The target is an HTH merR-type domain-containing protein from Pseudomonadota.

Target sequence: MKIGELAALAGCETETIRFYEKQGLLAAPARTTSGYRTYQQRHLEDLQFIRHCRAFDMSLSLVRQLLKFREDPSQPCGQVNTLIDEQLGNLDTQLTQLHQLKADLQALRELCQDDHQAKDCEILKNLVHPCASDCVQHR

Starting minibinder sequence: MKFDLTLSERIVVRRLVRYLHDKLGREPTDEEILDALEKVLEELGGGWSPSLRDYSEEDIVEIAREFYREEFQ

Predicted complex (target, then binder):
């Protein structure tokens, strides 16, 4: 299939396919007598695998490691499980940071009543002068 | 876009370009982008930082310029 057909089937841009080839994540395609790239079903399967991994927020480095297990399926699954556990740990760290950010913003929101003028708003004052400990402390 | 960035990579790049814009008030140089990336990754911590380091310096600069221009131009 041509690069445009592969891109449409995978739901990505042709430049993304070229980028994955350059990174060594996708195998180089065969060429026609006229020099056009010709992709096979294996390229679609690998590209779909890459994009599914990326949807789980996996780095290019992690995707590269997982692709090696597809090339040698005799390897023990314990190494794959370890890589997935590392990614779950990264996601847990990110969730904790986002929860803390949300909690900090909720505390800021509770500093002001809706009937105050903007000049008297502790939220606006705190966003100009980053003094979070003073801003989240209420008597 | 060519790079197919993950959510984490988009968040880091967006933080990077906002930091640079707030600090400089102008489009940054390549060196300013690369130097600022290390500071942003240190501030975000381990859960956000490893994936963007998989890109070449040239790709990081291209990504940052696309995001900067999209947000501030």
């Amino acid at each position: 299939m041509k690069i445009g057909e592969l891109a449409a089937l995978a739901g990505c841009e042709t430049e993304t396919i070229r980028f994955y080839e350059k990174q060594g994540l996708l195998a180089a395609p065969a060429r026609t007598t006229s020099g056009y790239r010709t992709y096979q079903q294996r390229h679609l399967e690998d590209l779909q695998f890459i994009r599914h991994c990326r949807a789980f927020d996996m780095s290019l480095s992690l995707v590269r490691q997982l692709l090696k297990f597809r090339e040698d399926p005799s390897q023990p699954c314990g190494q794959v499980n370890t890589l997935i556990d590392e990614q779950l740990g990264n996601l847990d760290t990110q969730l904790t940071q986002l929860h803390q950010l949300k909690a900090d913003l909720q505390a800021l929101r509770e500093l002001c009543q809706d009937d105050h003028q903007a000049k008297d708003c502790e939220i606006l004052k705190n966003l100009v002068h980053p003094c979070a400990s003073d801003c989240v402390q209420h008597r | 876009m060519k790079f197919d960035l993950t959510l984490s990579e988009r968040i880091v790049v967006r933080r990077l370009v906002r930091y640079l814009h707030d600090k400089l008030g102008r489009e940054p140089t390549d060196e300013e982008i690369l130097d600022a990336l290390e500071k942003v990754l240190e501030e975000l911590g381990g859960g956000w930082s490893p994936s963007l380091r998989d890109y070449s310096e040239e790709d990081i600069v291209e990504i940052a310029r696309e995001f900067y221009r999209e947000e501030f131009q």

All structures and binding outcomes here are computed predictions, not measurements.

## Variant 1: K2W and G47H

The binder's loop residue Lys2 rests against target Glu15, and its Gly47 backbone hydrogen-bonds to target Gln94. How do K2W and G47H rate for binding?

Prediction: Harmful, most likely.

Trp2 spreads over target Glu13, Glu15 and Phe19, and His47 keeps the backbone bond. Binder Met1 loses its hydrogen bonds to target Glu13 and Thr16, which may outweigh the added packing. The starting design remains the parent, the design that receives the next mutations.

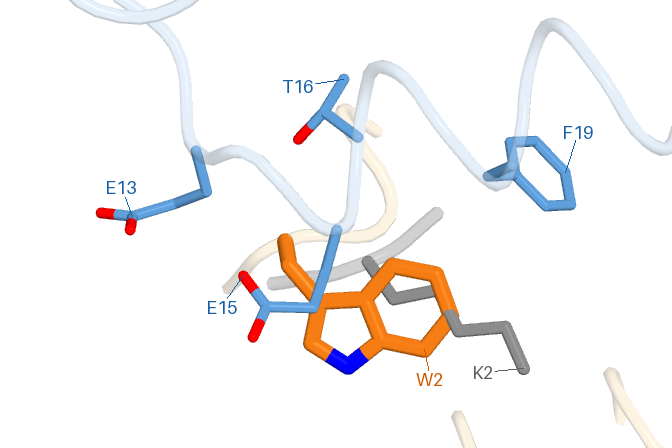
K2W, with the old side chain gray, the new one orange, and target Glu13, Glu15, Thr16 and Phe19 blue. Here and below, any dashes link polar atoms that lie close in one sampled model; only those that persist from model to model count as bonds in the text.

## Variant 2: D4N and Y55N

In the binder's loops, Asp4 forms a salt bridge with target Arg51 and hydrogen-bonds to Tyr20, while Tyr55 lies against target Phe19 and Leu60 and bonds to Arg54. Do D4N and Y55N make a better binder?

Prediction: No, a far worse one.

No reliable pose emerges. Asparagine supplies neither a negative charge nor an aromatic ring, and either loss could be responsible.

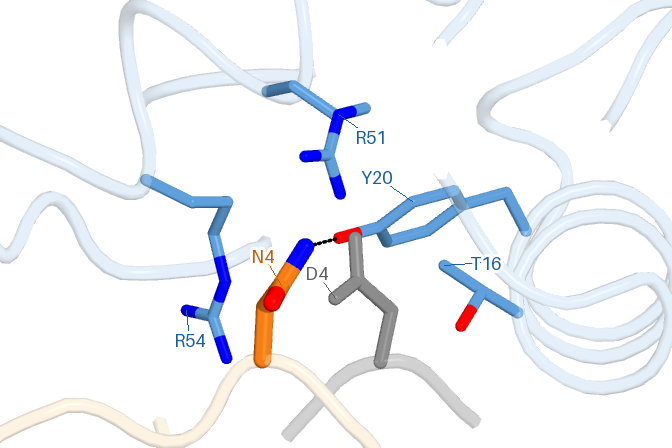
D4N beside target Thr16, Tyr20, Arg51 and Arg54.

## Variant 3: F3W and S8L

The binder's loop residue Phe3 contacts target Phe19, and its Ser8, in helix 1, hydrogen-bonds to target Asp57 and Gln94. Is binding lower or higher after F3W and S8L?

Prediction: Much lower.

Both new residues meet the same partners, but Leu8 cannot form serine's side-chain hydrogen bonds. That loss or tryptophan's bulk may explain the drop.

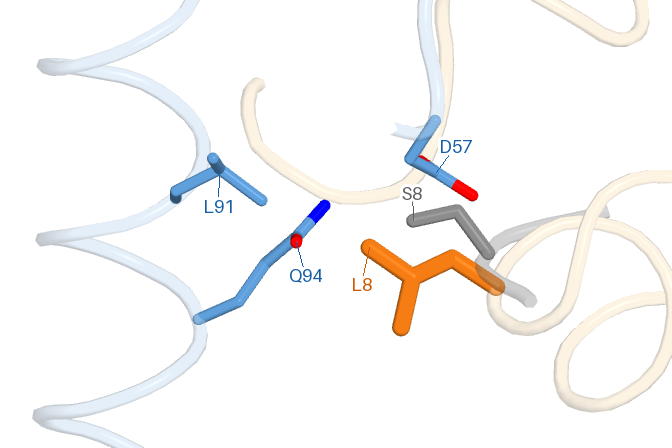
S8L beside target Asp57, Leu91 and Gln94.

## Variant 4: L7R and S51A

Binder Leu7, in helix 1, bonds through its backbone to target Asp57, while the binder's loop residue Ser51 grazes target Ser59. Judge L7R with S51A: does binding drop?

Prediction: No, it climbs.

Arg7 keeps the backbone bond and adds a hydrogen bond to target Gln94, while Ala51 makes no lasting contact. The long polar side chain plausibly helps, though neither mutation is tested alone. Both are carried into the new parent.

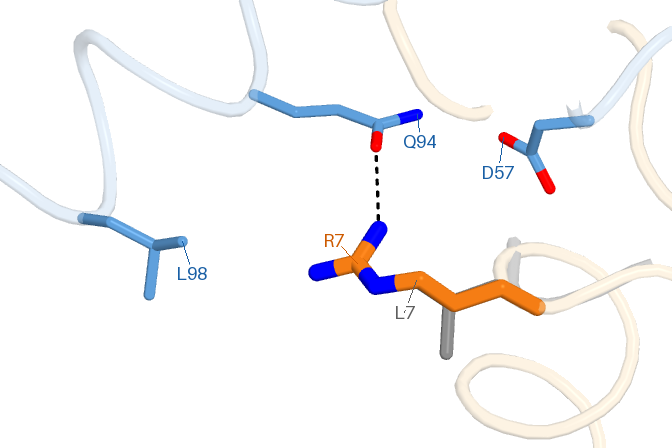
L7R beside target Asp57, Gln94 and Leu98.

## Variant 5: F3K and E9K

Binder Phe3 sits against target Phe19, and binder Glu9, in helix 1, forms a salt bridge with target Arg54. How do F3K and E9K rate for binding?

Prediction: Very harmful, most likely.

The binder cannot be placed with confidence. Lys3 removes an aromatic contact, and Lys9 may repel the arginine that glutamate attracts. The parent stays.

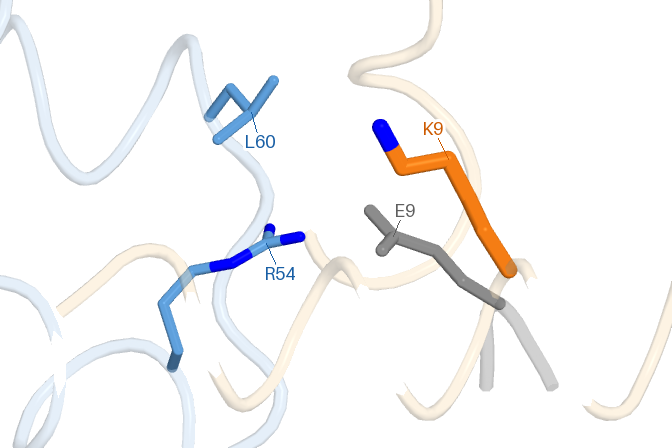
E9K near target Arg54 and Leu60, with the variant laid onto the parent's pose.

## Variant 6: E9A and Y55H

Binder Glu9 and Tyr55 both engage target Arg54, and the tyrosine also covers target Phe19 and Leu60. Do E9A and Y55H improve the binder?

Prediction: No, they make it much worse.

The pose is uncertain. Alanine cannot form the salt bridge and histidine offers less hydrophobic surface, so both may contribute.

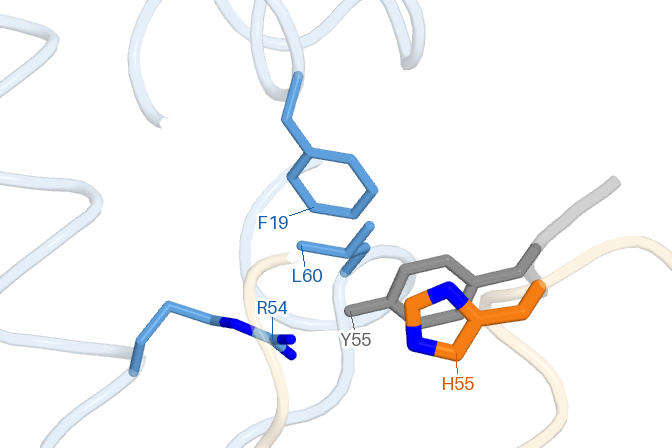
Y55H beside target Phe19, Arg54 and Leu60.

## Variant 7: F3I and G47L

Binder Phe3 meets target Phe19, and the backbone of binder Gly47 bonds to target Gln94. Is binding lower or higher after F3I and G47L?

Prediction: Far lower.

Ile3 still touches Phe19, while Leu47 trades the Gln94 bond for packing against target Gln97. Binder Met1, Asp4 and Leu44 also lose hydrogen bonds, suggesting that the new shapes disturb the wider fit.

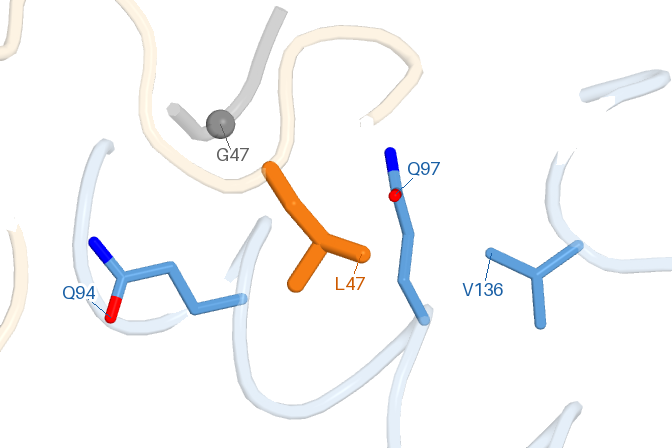
G47L near target Gln94, Gln97 and Val136, with the parent laid onto the new pose.

## Variant 8: K2N and E43V

Binder Lys2 lies against target Glu15 and bonds through its backbone to Thr16. Binder Glu43, in helix 2, brushes target Arg139. Does binding drop with K2N and E43V?

Prediction: Yes, sharply.

Asn2 only skims target Glu15 and Phe19, and Val43 meets target Val136. Binder Met1 and Asp54 lose hydrogen bonds to target Glu13 and Ser61, respectively. A loosened N-terminal loop may be part of the cause.

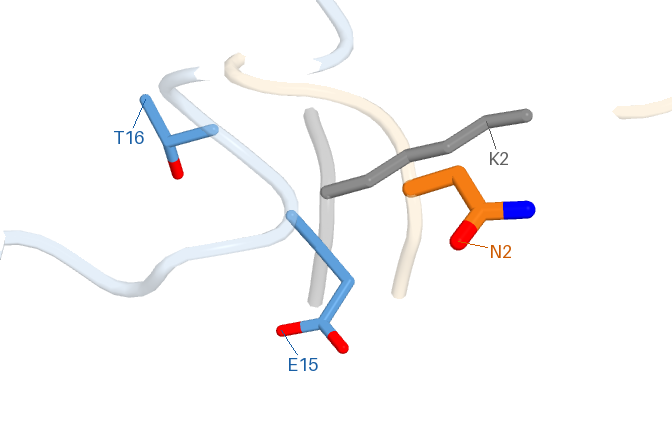
K2N beside target Glu15 and Thr16.

## Variant 9: V13A and W48Y

Binder Val13, in helix 1, has no stable target contact. The binder's loop residue Trp48 leans on target Gln94 and hydrogen-bonds to Gln97. How do V13A and W48Y rate for binding?

Prediction: Beneficial, most likely.

Tyr48 keeps the Gln94 packing without the Gln97 bond, and Ala13 gains no steady partner. These contacts do not explain the improvement. Both mutations join L7R and S51A in the parent.

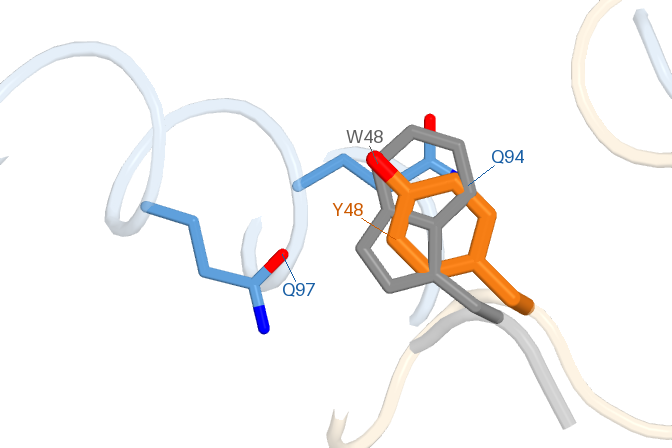
W48Y beside target Gln94 and Gln97.

## Variant 10: T6I and G45P

In the binder's loops, Thr6 nestles against target Arg54 and Asp57, hydrogen-bonding to the latter, and Gly45 grazes target Gln97. Do T6I and G45P make a better binder?

Prediction: No, a worse one.

Ile6 adds contact with target Met58 but has no hydroxyl for Asp57. Pro45 meets target Thr93 and Gln97, while binder Lys2 and Leu44 lose backbone bonds. The extra packing apparently fails to replace the hydrogen bonds.

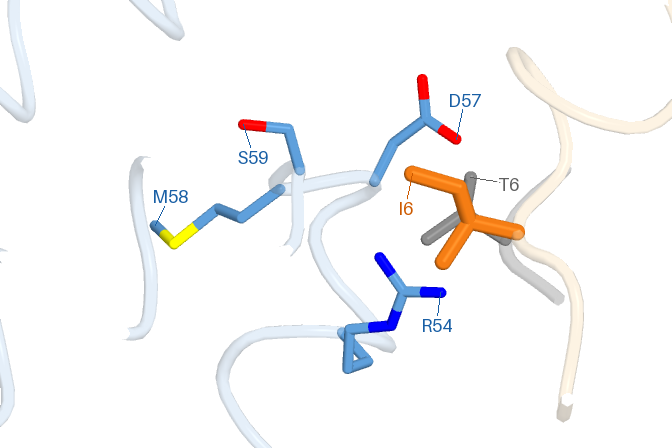
T6I beside target Arg54, Asp57, Met58 and Ser59.

## Variant 11: T6N and S8N

Binder Thr6 and Ser8 both hydrogen-bond to target Asp57, and Ser8 also bonds to target Gln94. Is binding lower or higher after T6N and S8N?

Prediction: Lower.

Asn6 now bonds to the backbone of target Asp57 and Met58, Asn8 keeps serine's partners, and binder Arg7 gains a salt bridge with Asp57. The contacts give no clear reason, though small hydroxyl side chains may fit better.

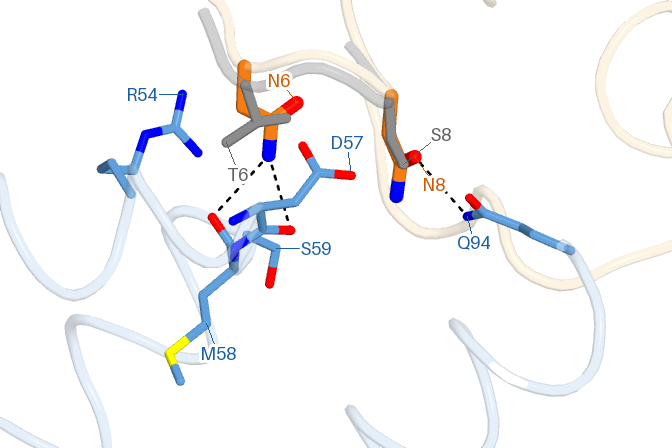
T6N and S8N beside target Arg54, Asp57, Met58 and Gln94.

## Variant 12: E9Q and S56I

Binder Glu9 pairs with target Arg54, while the binder's loop residue Ser56 has no consistent target contact. Judge E9Q with S56I: does binding drop?

Prediction: Yes, steeply.

No dependable pose results. Glutamine has roughly glutamate's shape without its charge, so the salt bridge is the likely loss, as in the other Glu9 variants. S56I could also contribute.

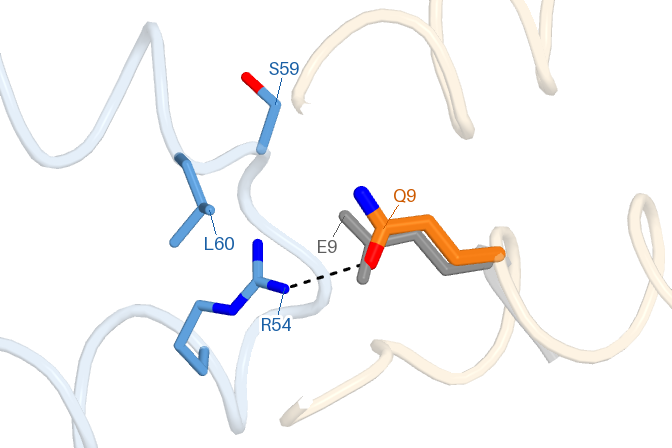
E9Q beside target Arg54, Ser59 and Leu60.

## Variant 13: G46T and E58Q

The binder's loop residue Gly46 brushes target Thr93 and Gln97, and its Glu58, in helix 3, has no steady target partner. How do G46T and E58Q rate for binding?

Prediction: Neutral, most likely.

Thr46 only skims target Asn90 and Thr93, and Gln58 makes no lasting contact. Both positions seem peripheral, and the parent is kept.

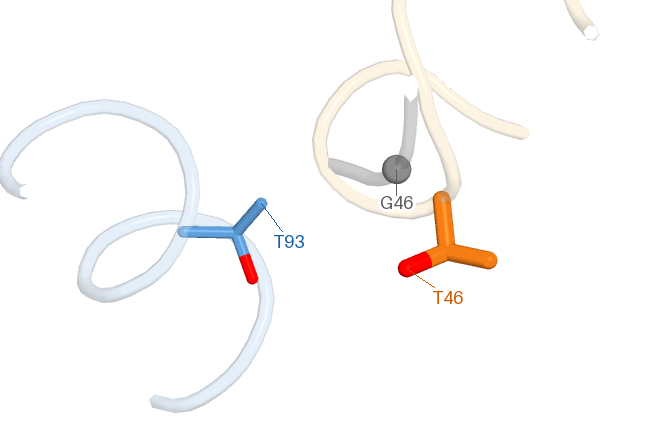
G46T beside target Thr93.

## Variant 14: T6I and D59Y

Binder Thr6 hydrogen-bonds to target Asp57. Binder Asp59, in helix 3, lightly touches target Phe19, Lys22 and Gln23. Do T6I and D59Y improve the binder?

Prediction: No, they make it far worse.

Ile6 again loses the Asp57 bond, Tyr59 rests on target Lys22, and binder Lys2 and Ser8 lose bonds to target Thr16 and Gln94, respectively. A repeated setback casts suspicion on T6I, although the accompanying mutations probably affect its size.

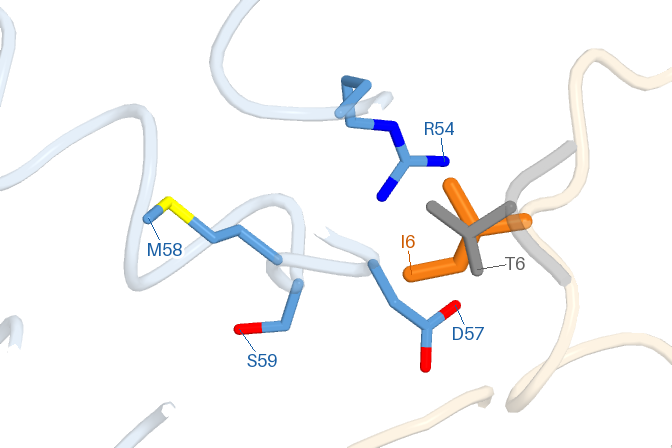
T6I beside target Arg54, Asp57, Met58 and Ser59.

## Variant 15: G47A and Y48F

Binder Gly47 and Tyr48 meet target Gln94 through a backbone bond and packing, respectively. Is binding lower or higher after G47A and Y48F?

Prediction: Lower.

Phe48 preserves the packing, while Ala47 touches target Thr93 and loses the bond. The loop may need glycine's flexibility, though the missing tyrosine hydroxyl could matter too.

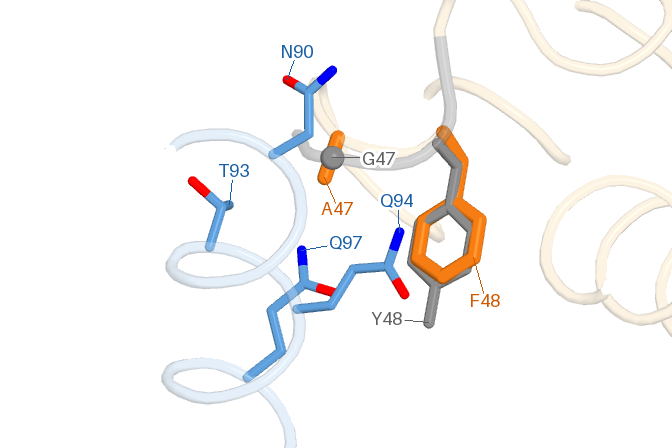
G47A and Y48F beside target Asn90, Thr93, Gln94 and Gln97.

## Variant 16: R7K and G47N

Binder Arg7 and the backbone of binder Gly47 both hydrogen-bond to target Gln94. Does binding drop with R7K and G47N?

Prediction: Yes, by a wide margin.

Lys7 retains only its backbone bond to target Asp57, and Asn47 lies against target Thr93 and Gln97. Neither bonds to Gln94, which may explain the drop even though the positive charge is preserved.

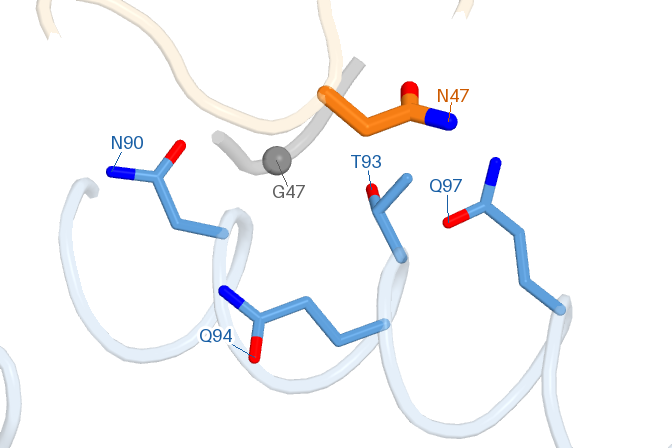
G47N beside target Asn90, Thr93, Gln94 and Gln97.

## Variant 17: F3L and G46F

Binder Phe3 contacts target Phe19, while binder Gly46 just reaches target Thr93 and Gln97. How do F3L and G46F rate for binding?

Prediction: Very harmful, most likely.

Leu3 still meets Phe19, and Phe46 only grazes target Asn90 and Thr93, so the contacts reveal little. Every Phe3 replacement accompanies a large predicted loss, suggesting that its particular ring shape matters, but Phe46's bulk cannot be excluded.

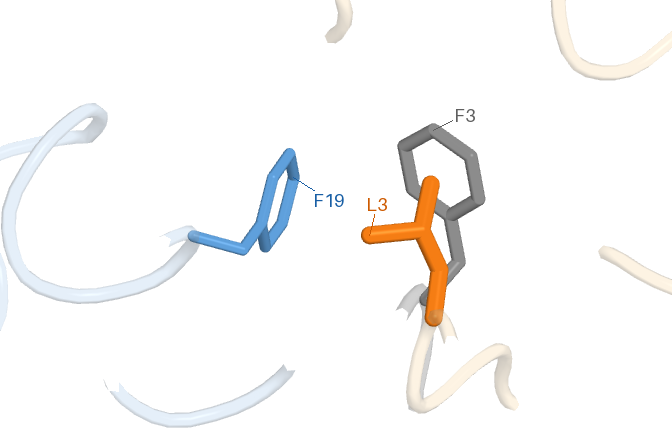
F3L beside target Phe19.

## Variant 18: G46D and D54G

Binder Gly46 brushes target Thr93 and Gln97, and the binder's loop residue Asp54 hydrogen-bonds to target Leu60 and Ser61. Do G46D and D54G make a better binder?

Prediction: No, it is about the same.

Asp46 and Gly54 make only glancing contact, but binder Arg53 gains backbone-to-backbone bonds with Leu60 and Ser61, which may compensate. The parent is kept.

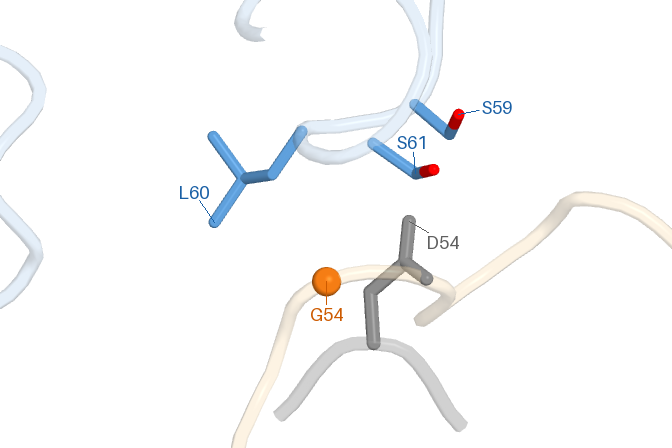
D54G beside target Ser59, Leu60 and Ser61.

## What the target wants

The best design carries L7R, V13A, W48Y and S51A. It has a confidently modelled interface and is predicted to bind far better than the start.

Final sequence: MKFDLTRSERIVARRLVRYLHDKLGREPTDEEILDALEKVLEELGGGYSPALRDYSEEDIVEIAREFYREEFQ

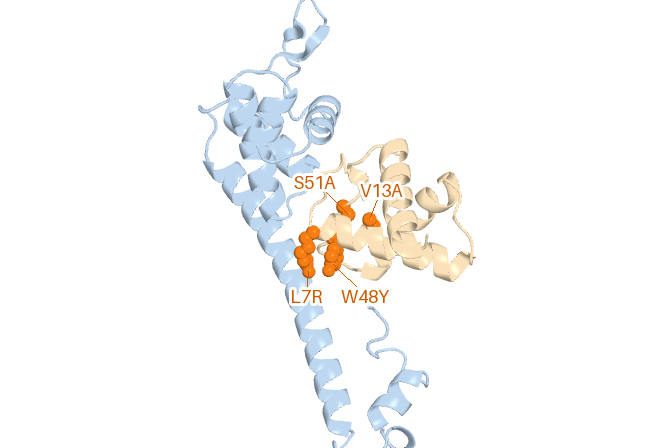
The final complex, with the target pale blue, the binder pale orange and the side chains that differ from the start as orange spheres.

Because the mutations come in pairs, preferences at single positions are inferences. The predictions favor acidic side chains at binder positions 4 and 9, facing target Arg51 and Arg54. They also favor the rings of binder Phe3 and Tyr55 against target Phe19, with Tyr55 reaching target Leu60 and Arg54, and binder Lys2 alongside target Glu15.

Around target Asp57 and Gln94, they favor a hydrogen-bond network built from the binder's small hydroxyl residues Thr6 and Ser8, its long Arg7 and its Gly47 backbone, with binder Tyr48 packed against Gln94. Binder positions 46, 54 and 58 appear to tolerate some change.

The predictions argue against removing the charge at binder position 4 or 9, replacing Phe3 or Tyr55, adding a side chain at position 47, or trading the hydroxyls at positions 6 and 8 for hydrophobic bulk or amides.